The surface covered by this nanobody was built from helices and the loops beside them, with a patch of leucines at its centre and charged and polar side chains around the edge. It belonged to an AbiEi antitoxin from Bacteroidota, a transcriptional regulator of a type IV toxin-antitoxin system. All complexes described here were modelled, so their structures and binding outcomes are predictions rather than measurements.

Target sequence: MESVENKIISYIKRKPKGELLFAEDFIAFADTKRINKALERLHDRKQLTRMAMGIYTRPKEDPVVGKVLPTVEQVARAIAKRDKARIVPTGAQALYQLGLTNQVPINVVFYTDASDRKIQVGKRKITFKKGAARNLSYKGKLSTLAIQAMKSIGKDQIRPEEIQLIRKRIEEEDPTLLQHDLRLAPAWIRILLQSKMPDHD

Starting nanobody: EVQLVESGGGLVQAGGSLRLSCAASGFTFGYGINYWYRQAPGKQRVVVASILSPSITDYSNSVKGRFTISRDNAKNTVYLQMNSLKPEDTAVYYCARRYLTPDNRGFHWGQGTQVTVSS

The two are predicted to dock like this:
């Protein structure tokens, strides 16, 4: 008769390293109390790394830097996927992801169409805040980041030379997704990202 | 305190080349936008080159194809390679860095370095 821990070990060995594992993935093996106890023992023995309460991974190994953990963004997206929720990063996260700031957000905030939540991930925190449907309807990864970043900078603070760099940053976006997202964006952002800007000589 | 110090300016004949450097201190490696601006006598200070990443740069039409902006993050240094220089390129050149944080939308400016291109 196989222990709950051994059932969990067998299951996770069939999964790629770096994949996020939720305690509820193991509900077929035992009741919740026994599953959580087994996961904590595996964590204590270094066979799993806890990313957040009820969320675990087997880290990837890199020959140079050692263990590579999932990012906070990957944890947030895995949670949203299980909740069947849409999430969109706020402007602070978008500025960081585009490389426009060196400030790493300690509180990583996403708009969501699900419930408000806060999840501690190491020294950082994920905050899901219920957001307006319009903000959750963006489809392009880069176009969403650009729109959210420009909203955060503000109409009065953004400079023409920054707009040009943002336009170049999103050139890799699928044109269909960009056009869809620009139709949903604030008018001043749509105008600046659709139009060819004059040279800044 | 953040400080930007330009160097590499000087006098050069038309058609020549110069490499400007901008050393940063008072912060560690980071992201953000770095710029080169220039100000010709009696003119406004204008951007000539900008860099977000090695593959994301922009240039004014007047310098495009002749000037190259680059950044060495390990040395905290931004460069401007200026080739095929023209008398119209005569100006004080400033490096600048834009920080975009939730609480700050400011610029940091260097002191400037003079570039003079003789005909």
């Amino acid at each position: 008769m196989e222990s709950v821990e051994n059932k969990i070990i067998s299951y996770i060995k069939r999964k790629p390293k770096g994949e996020l594992l939720f305690a509820e993935d193991f509900i077929a093996f035992a009741d919740t109390k026994r599953i959580n106890k087994a996961l904590e023992r595996l964590h204590d023995r270094k066979q799993l790394t806890r990313m957040a309460m009820g969320i675990y991974t087997r880290p990837k190994e890199d020959p140079v830097v050692g263990k590579v953990l999932p990012t906070v963004e990957q944890v947030a997206r895995a949670i949203a996927k299980r909740d069947k929720a849409r999430i969109v990063p706020t402007g602070a996260q978008a500025l960081y992801q585009l490389g426009l700031t060196n400030q790493v957000p300690i509180n990583v905030v996403f708009y969501t169409d699900a419930s408000d939540r806060k999840i501690q991930v190491g020294k950082r925190k994920i905050t899901f805040k219920k957001g307006a449907a319009r903000n959750l309807s963006y489809k392009g990864k880069l176009s969403t980041l650009a729109i959210q970043a420009m909203k955060s900078i503000g109409k009065d603070q953004i400079r023409p030379e920054e707009i040009q760099l943002i336009r170049k940053r999103i050139e890799e976006e699928d044109p269909t997704l960009l056009q869809h997202d620009l139709r949903l964006a604030p008018a001043w952002i749509r105008i600046l990202l659709q139009s060819k800007m004059p040279d800044h000589d | 305190e953040v400080q930007l110090v330009e160097s590499g300016g000087g006098l050069v004949q038309a058609g020549g080349s110069l490499r400007l450097s901008c050393a940063a201190s008072g912060f560690t490696f980071g992201y953000g936008i770095n710029y080169w601006y220039r100000q010709a006598p009696g003119k406004q200070r204008v951007v000539v080159a900008s860099i977000l990443s090695p593959s994301i740069t922009d240039y004014s039409n007047s310098v495009k194809g002749r000037f190259t902006i680059s950044r060495d993050n390990a040395k905290n240094t931004v460069y401007l390679q200026m080739n095929s220089l023209k008398p119209e390129d005569t100006a004080v050149y400033y490096c600048a860095r834009r920080y975009l944080t939730p609480d700050n939308r400011g610029f940091h400016w260097g002191q400037g370095t003079q570039v003079t291109v003789s005909s």

Residues are numbered sequentially along each chain, not by an antibody scheme. At the start, the binder's Ile33 and Leu52 rested on target Leu100 and Leu165, while its Arg98 and Asp58 formed salt bridges with target Glu162 and Lys168, respectively. Each variant made one change to the running best binder and was compared with it.

The first change, p.Gly30Leu in CDR1, left predicted affinity about the same. The glycine had only grazed target Asn102, and the leucine found no lasting contact, so the added hydrophobic surface apparently went unused. The starting design remained the running best.

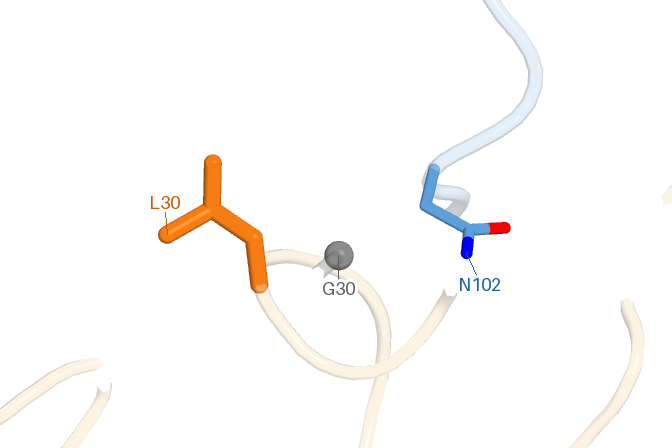
The p.Gly30Leu change near target Asn102, with the old residue in gray, the new one in orange and the target in blue. Throughout, dashed lines are the polar contacts of just the one model drawn; the text goes by what most predictions agree on, which may be fewer bonds.

In CDR3, p.Arg105Lys brought a large predicted gain. The arginine had donated a hydrogen bond to the backbone of target Ser152. Lysine kept that bond and also settled against target Ile153 and Gln157. Both residues are positively charged, so the difference probably came from shape, with the slimmer lysine fitting more closely than the broad guanidinium group allowed. This variant became the running best.

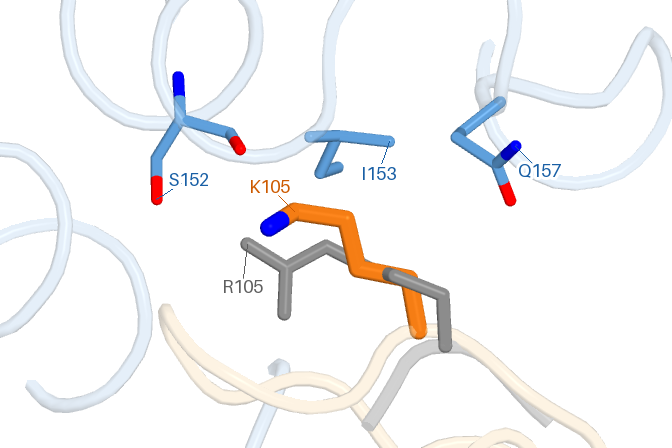
The p.Arg105Lys change beside target Ser152, Ile153 and Gln157.

The variant with p.Leu52Tyr in CDR2 was predicted to bind much worse. The leucine had nestled among target Gly99, Leu100, Leu165 and Arg169. With tyrosine, the binder could not be placed reliably, leaving no new contacts to interpret. A longer, rigid ring with a polar tip may have been a poor match for this mostly hydrophobic spot.

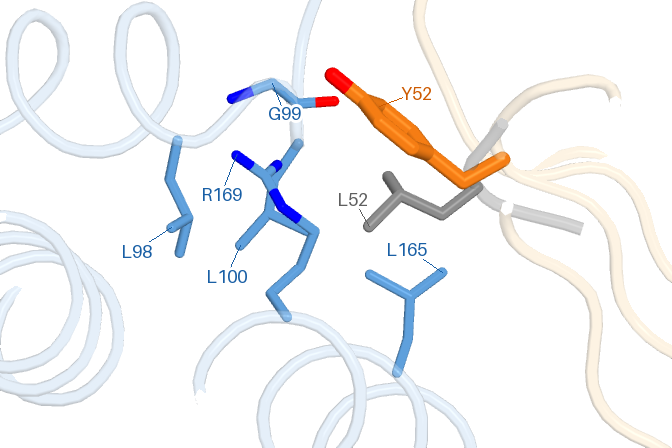
The p.Leu52Tyr change among target Gly99, Leu100, Leu165 and Arg169.

With p.Arg98Thr in CDR3, predicted affinity decreased sharply. The arginine had done two jobs, pairing with target Glu162 and hydrogen bonding to the backbone of target Gln157. Threonine is neutral and probably too short for either, and its complex had no dependable arrangement.

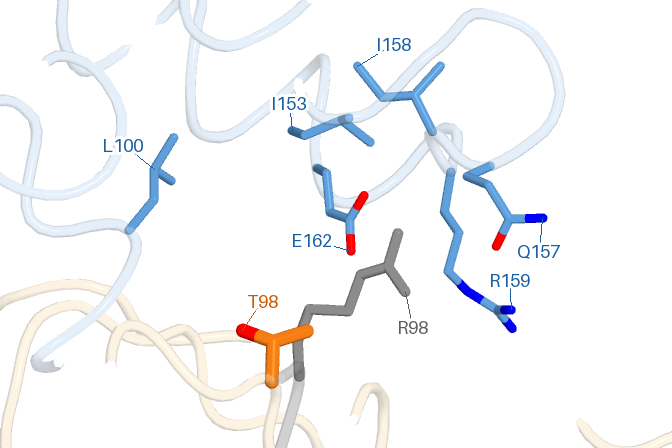
The p.Arg98Thr variant laid onto the earlier pose, near target Gln157, Arg159 and Glu162.

At the same position, p.Arg98Tyr produced a large predicted loss. Tyrosine reaches farther than threonine, but the binder's placement was again uncertain. Together, the two variants suggested that size could not stand in for arginine's charge and hydrogen bond donors next to target Glu162 and Gln157. The binder kept Arg98.

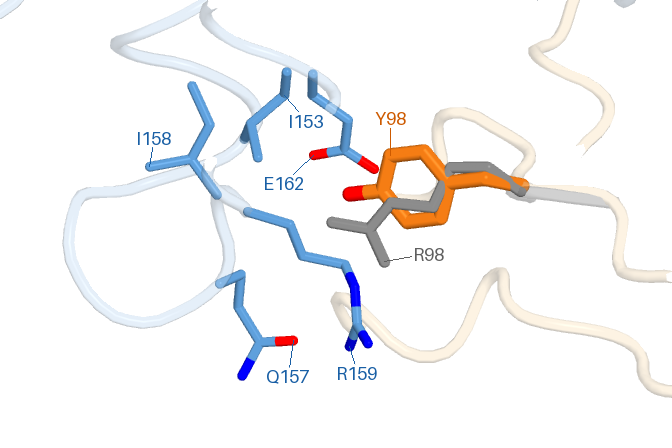
The p.Arg98Tyr variant laid onto the earlier pose, near target Ile153, Gln157 and Glu162.

Back in CDR1, p.Gly32Phe made the modelled interaction much weaker. The glycine had formed a backbone-to-backbone hydrogen bond with target Gly99, whereas the phenylalanine variant gave no trustworthy binding geometry. Where two main chains approach this closely, there may be little room for a side chain.

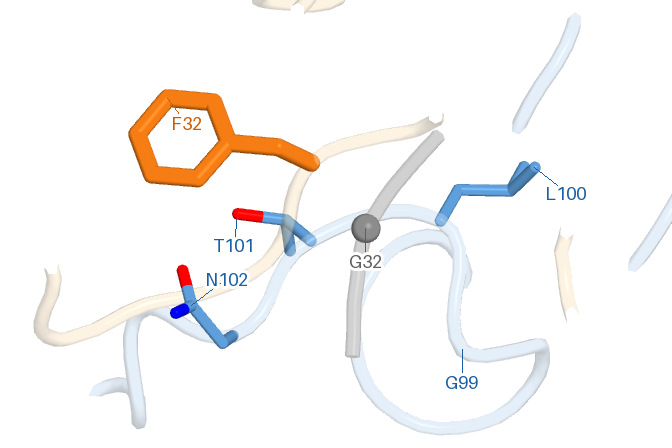
The p.Gly32Phe variant laid onto the earlier pose, by the target loop from Gly99 to Asn102.

One residue earlier, the p.Tyr31Asn variant was predicted to bind better. In the running best, the tyrosine had only brushed target Gly99, Thr101 and Asn102. Asparagine sat against Gly99 and Asn102 and made a main-chain hydrogen bond with the backbone of the latter, suggesting that the smaller residue let the two loops close up.

Elsewhere, binder Thr28 gained a backbone hydrogen bond to target Asn102, and binder Asp58 met target Gln164. The framework residues Ser60, Asn61 and Ser62 lost their hydrogen bonds to target Asp201, at the very end of the chain, but the balance was favorable and Asn31 was carried forward with Lys105.

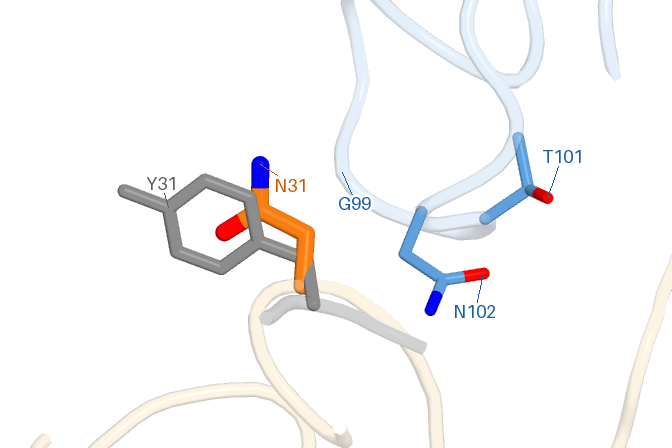
The p.Tyr31Asn change beside target Gly99, Thr101 and Asn102.

Also in CDR1, p.Ile33Leu caused a large predicted loss. The isoleucine had touched target Leu100, Glu162 and Leu165. Leucine kept both hydrophobic partners and gained a backbone hydrogen bond with target Gly99, and some packing appeared elsewhere. However, binder Gly32 lost its own bond to Gly99, binder Asn31 came away from that residue, and binder Thr28 lost its bond to target Asn102. Moving the side chain's branch point seemed to disturb how the whole loop lay, and Ile33 stayed.

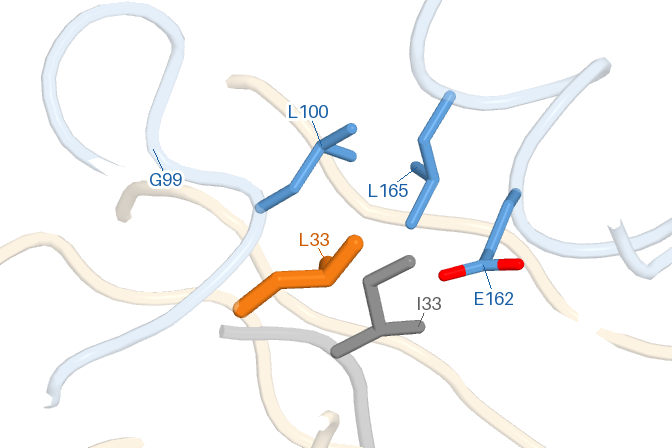
The p.Ile33Leu change among target Gly99, Leu100, Glu162 and Leu165.

The opposite swap in CDR2, p.Leu52Ile, greatly decreased predicted affinity. Isoleucine still reached target Leu100 and Leu165 but no longer Arg169. Binder Ile56 also lost contact with target Leu165, binder Asp58 with target Gln164, and binder Phe29 gave up a backbone hydrogen bond to target Asn102. The two isomers are similarly hydrophobic, so this site appeared to select for shape.

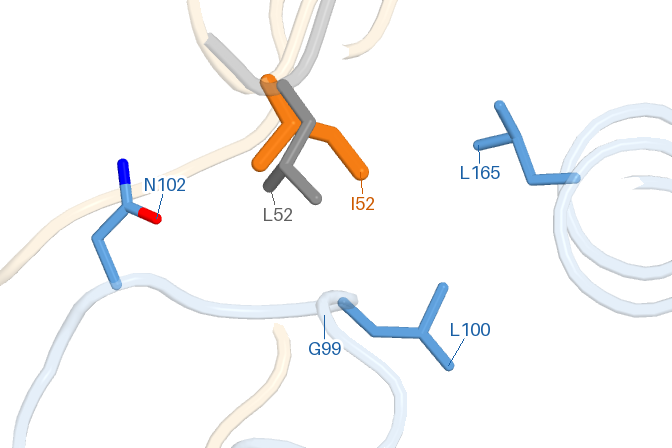
The p.Leu52Ile change near target Leu100 and Leu165, with the old binder laid onto the new pose.

The p.Leu52Tyr change came up again, now in a binder carrying Asn31, and the modelled interaction became much weaker. Leucine's contacts with target Leu100, Leu165 and Arg169 gave way to a complex too uncertain to read. The altered CDR1 had apparently done nothing to accommodate the ring, and Leu52 was retained.

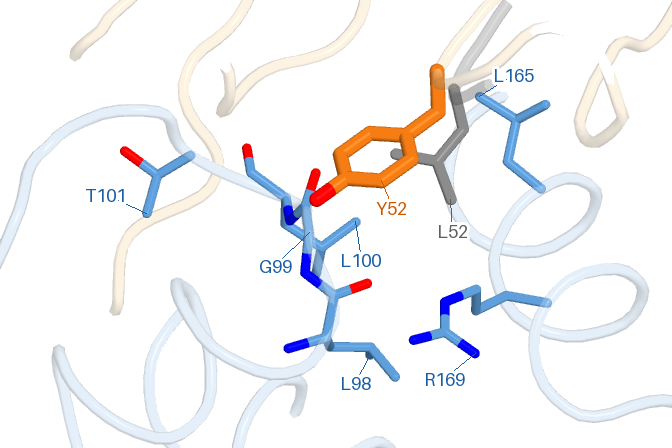
The p.Leu52Tyr variant laid onto the earlier pose, among target Leu100, Leu165 and Arg169.

With p.Tyr99Ile in CDR3, predicted affinity increased. Neither residue made a lasting contact with the target. Nearby, binder Pro102 lost contact with target Ala92, and binder Lys105 lost its hydrogen bond to target Ser152, so the contacts did not explain the gain. An effect on the shape of CDR3 was one possibility. Ile99 joined the running best.

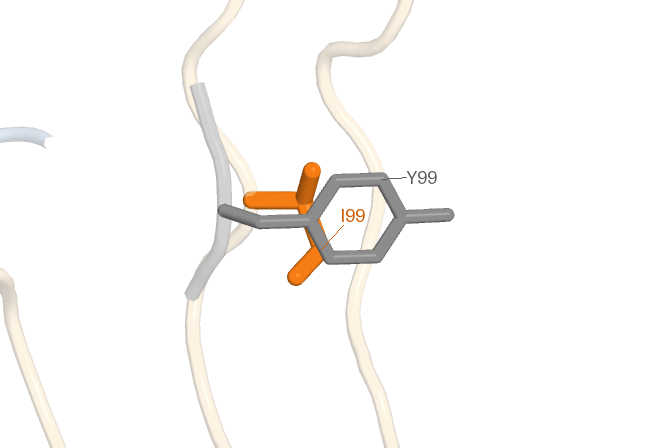
The p.Tyr99Ile change, with no target residue close enough to be drawn.

The variant carrying p.Ser50Val in CDR2 was predicted to bind far worse. Serine had lain against target Leu165, and valine added target Glu161. Binder Asn31 gained packing against target Asn102, as did binder Ile33 and Tyr35 against target Glu162, while binder Lys105 parted from target Gln157. These mostly added contacts did not account for the loss, though a branched, nonpolar group may have been unwelcome beside a glutamate. The change was dropped.

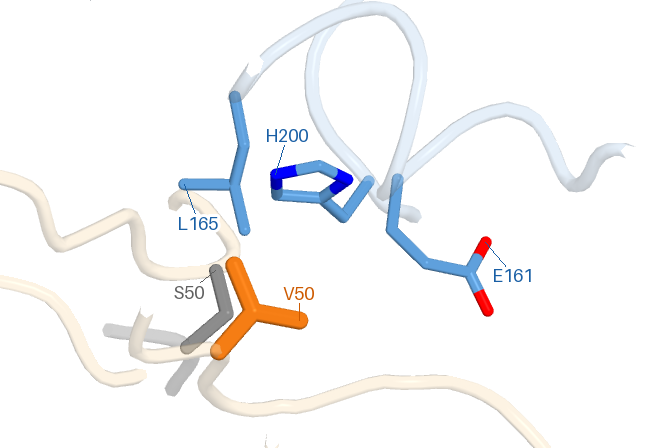
The p.Ser50Val change near target Glu161, Leu165 and His200.

In CDR1, p.Gly32Ser led to a large predicted loss. Glycine's backbone hydrogen bond with target Gly99 disappeared, serine merely skimmed the target loop from Gly99 to Asn102, and binder Asn31 no longer rested on Gly99. Since both a small and a large replacement had fared badly, the position probably depended on glycine's lack of a side chain or on the backbone angles it permits.

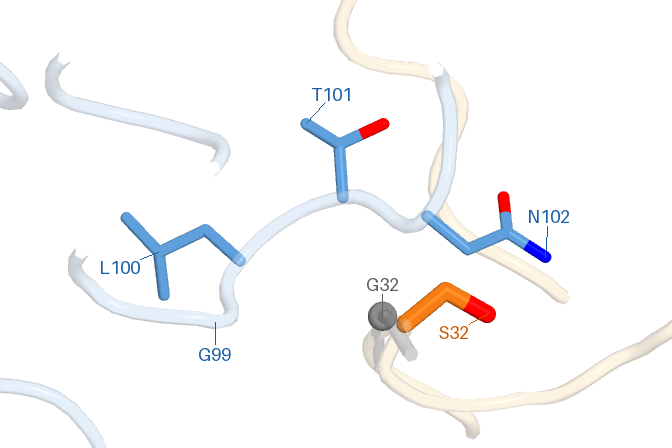
The p.Gly32Ser change beside target Gly99, Leu100, Thr101 and Asn102.

After p.Lys105Leu in CDR3, the modelled interaction was about as strong as before. Leucine lay against target Ile153 and Gln157 just as lysine had, and binder Pro102 regained its contact with target Ala92. In this background, the position seemed to contribute through aliphatic packing more than through charge. With no clear gain, the running best kept Lys105.

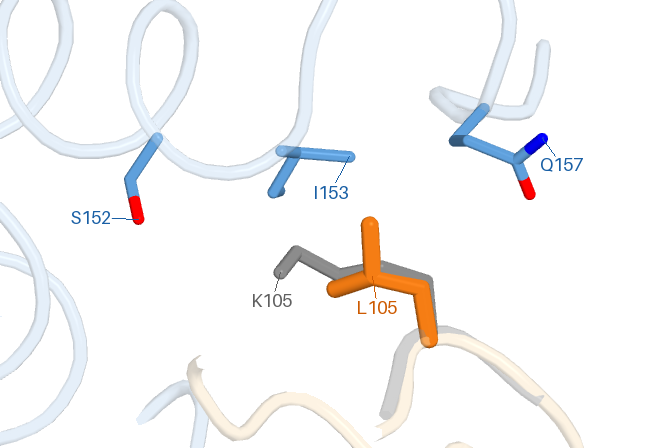
The p.Lys105Leu change beside target Ser152, Ile153 and Gln157.

In CDR2, p.Ser50Tyr decreased predicted affinity steeply. Where serine had fitted against target Leu165, tyrosine left the binder without a convincing position on the target. Both valine and tyrosine are bulkier than serine, so limited space was a plausible common cause, and Ser50 stayed.

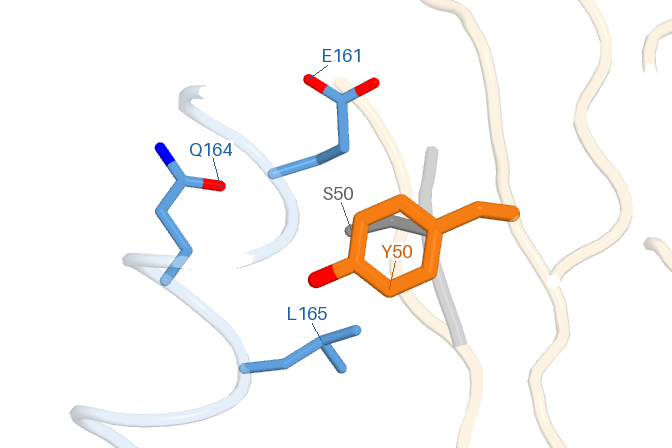
The p.Ser50Tyr change near target Glu161, Gln164 and Leu165.

The best design overall combined p.Tyr31Asn, p.Tyr99Ile and p.Arg105Lys. It was predicted to bind far better than the start, and its interface was modelled with confidence.

Its sequence: EVQLVESGGGLVQAGGSLRLSCAASGFTFGNGINYWYRQAPGKQRVVVASILSPSITDYSNSVKGRFTISRDNAKNTVYLQMNSLKPEDTAVYYCARRILTPDNKGFHWGQGTQVTVSS

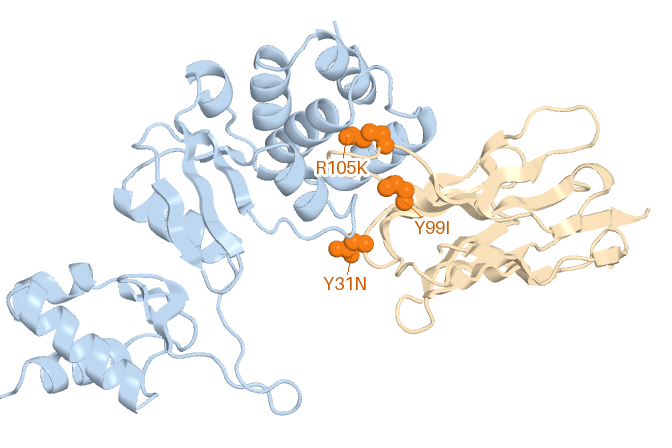
The whole final complex, with the target in pale blue, the binder in pale orange and the side chains changed by p.Tyr31Asn, p.Tyr99Ile and p.Arg105Lys as orange spheres.

Against this target, the predictions favored a binder that covered target Leu100 and Leu165 with precisely shaped aliphatic side chains: isoleucine at binder position 33 and leucine at 52, with a small serine at 50. They also favored a CDR1 that ran close along the target loop from Gly99 to Asn102, using asparagine at 31 and glycine at 32 to make backbone hydrogen bonds. In CDR3, they preferred arginine at 98 to engage target Glu162 and Gln157, lysine or leucine at 105 to lie against target Ile153, and, for unclear reasons, isoleucine over tyrosine at 99. Binder Tyr35, Tyr37, Asp58 and Leu100 supplied further contacts but were never varied. The changes to avoid, by these predictions, were adding bulk at binder positions 32, 50 or 52, removing the arginine at 98, and treating leucine and isoleucine as interchangeable over the target's hydrophobic patch.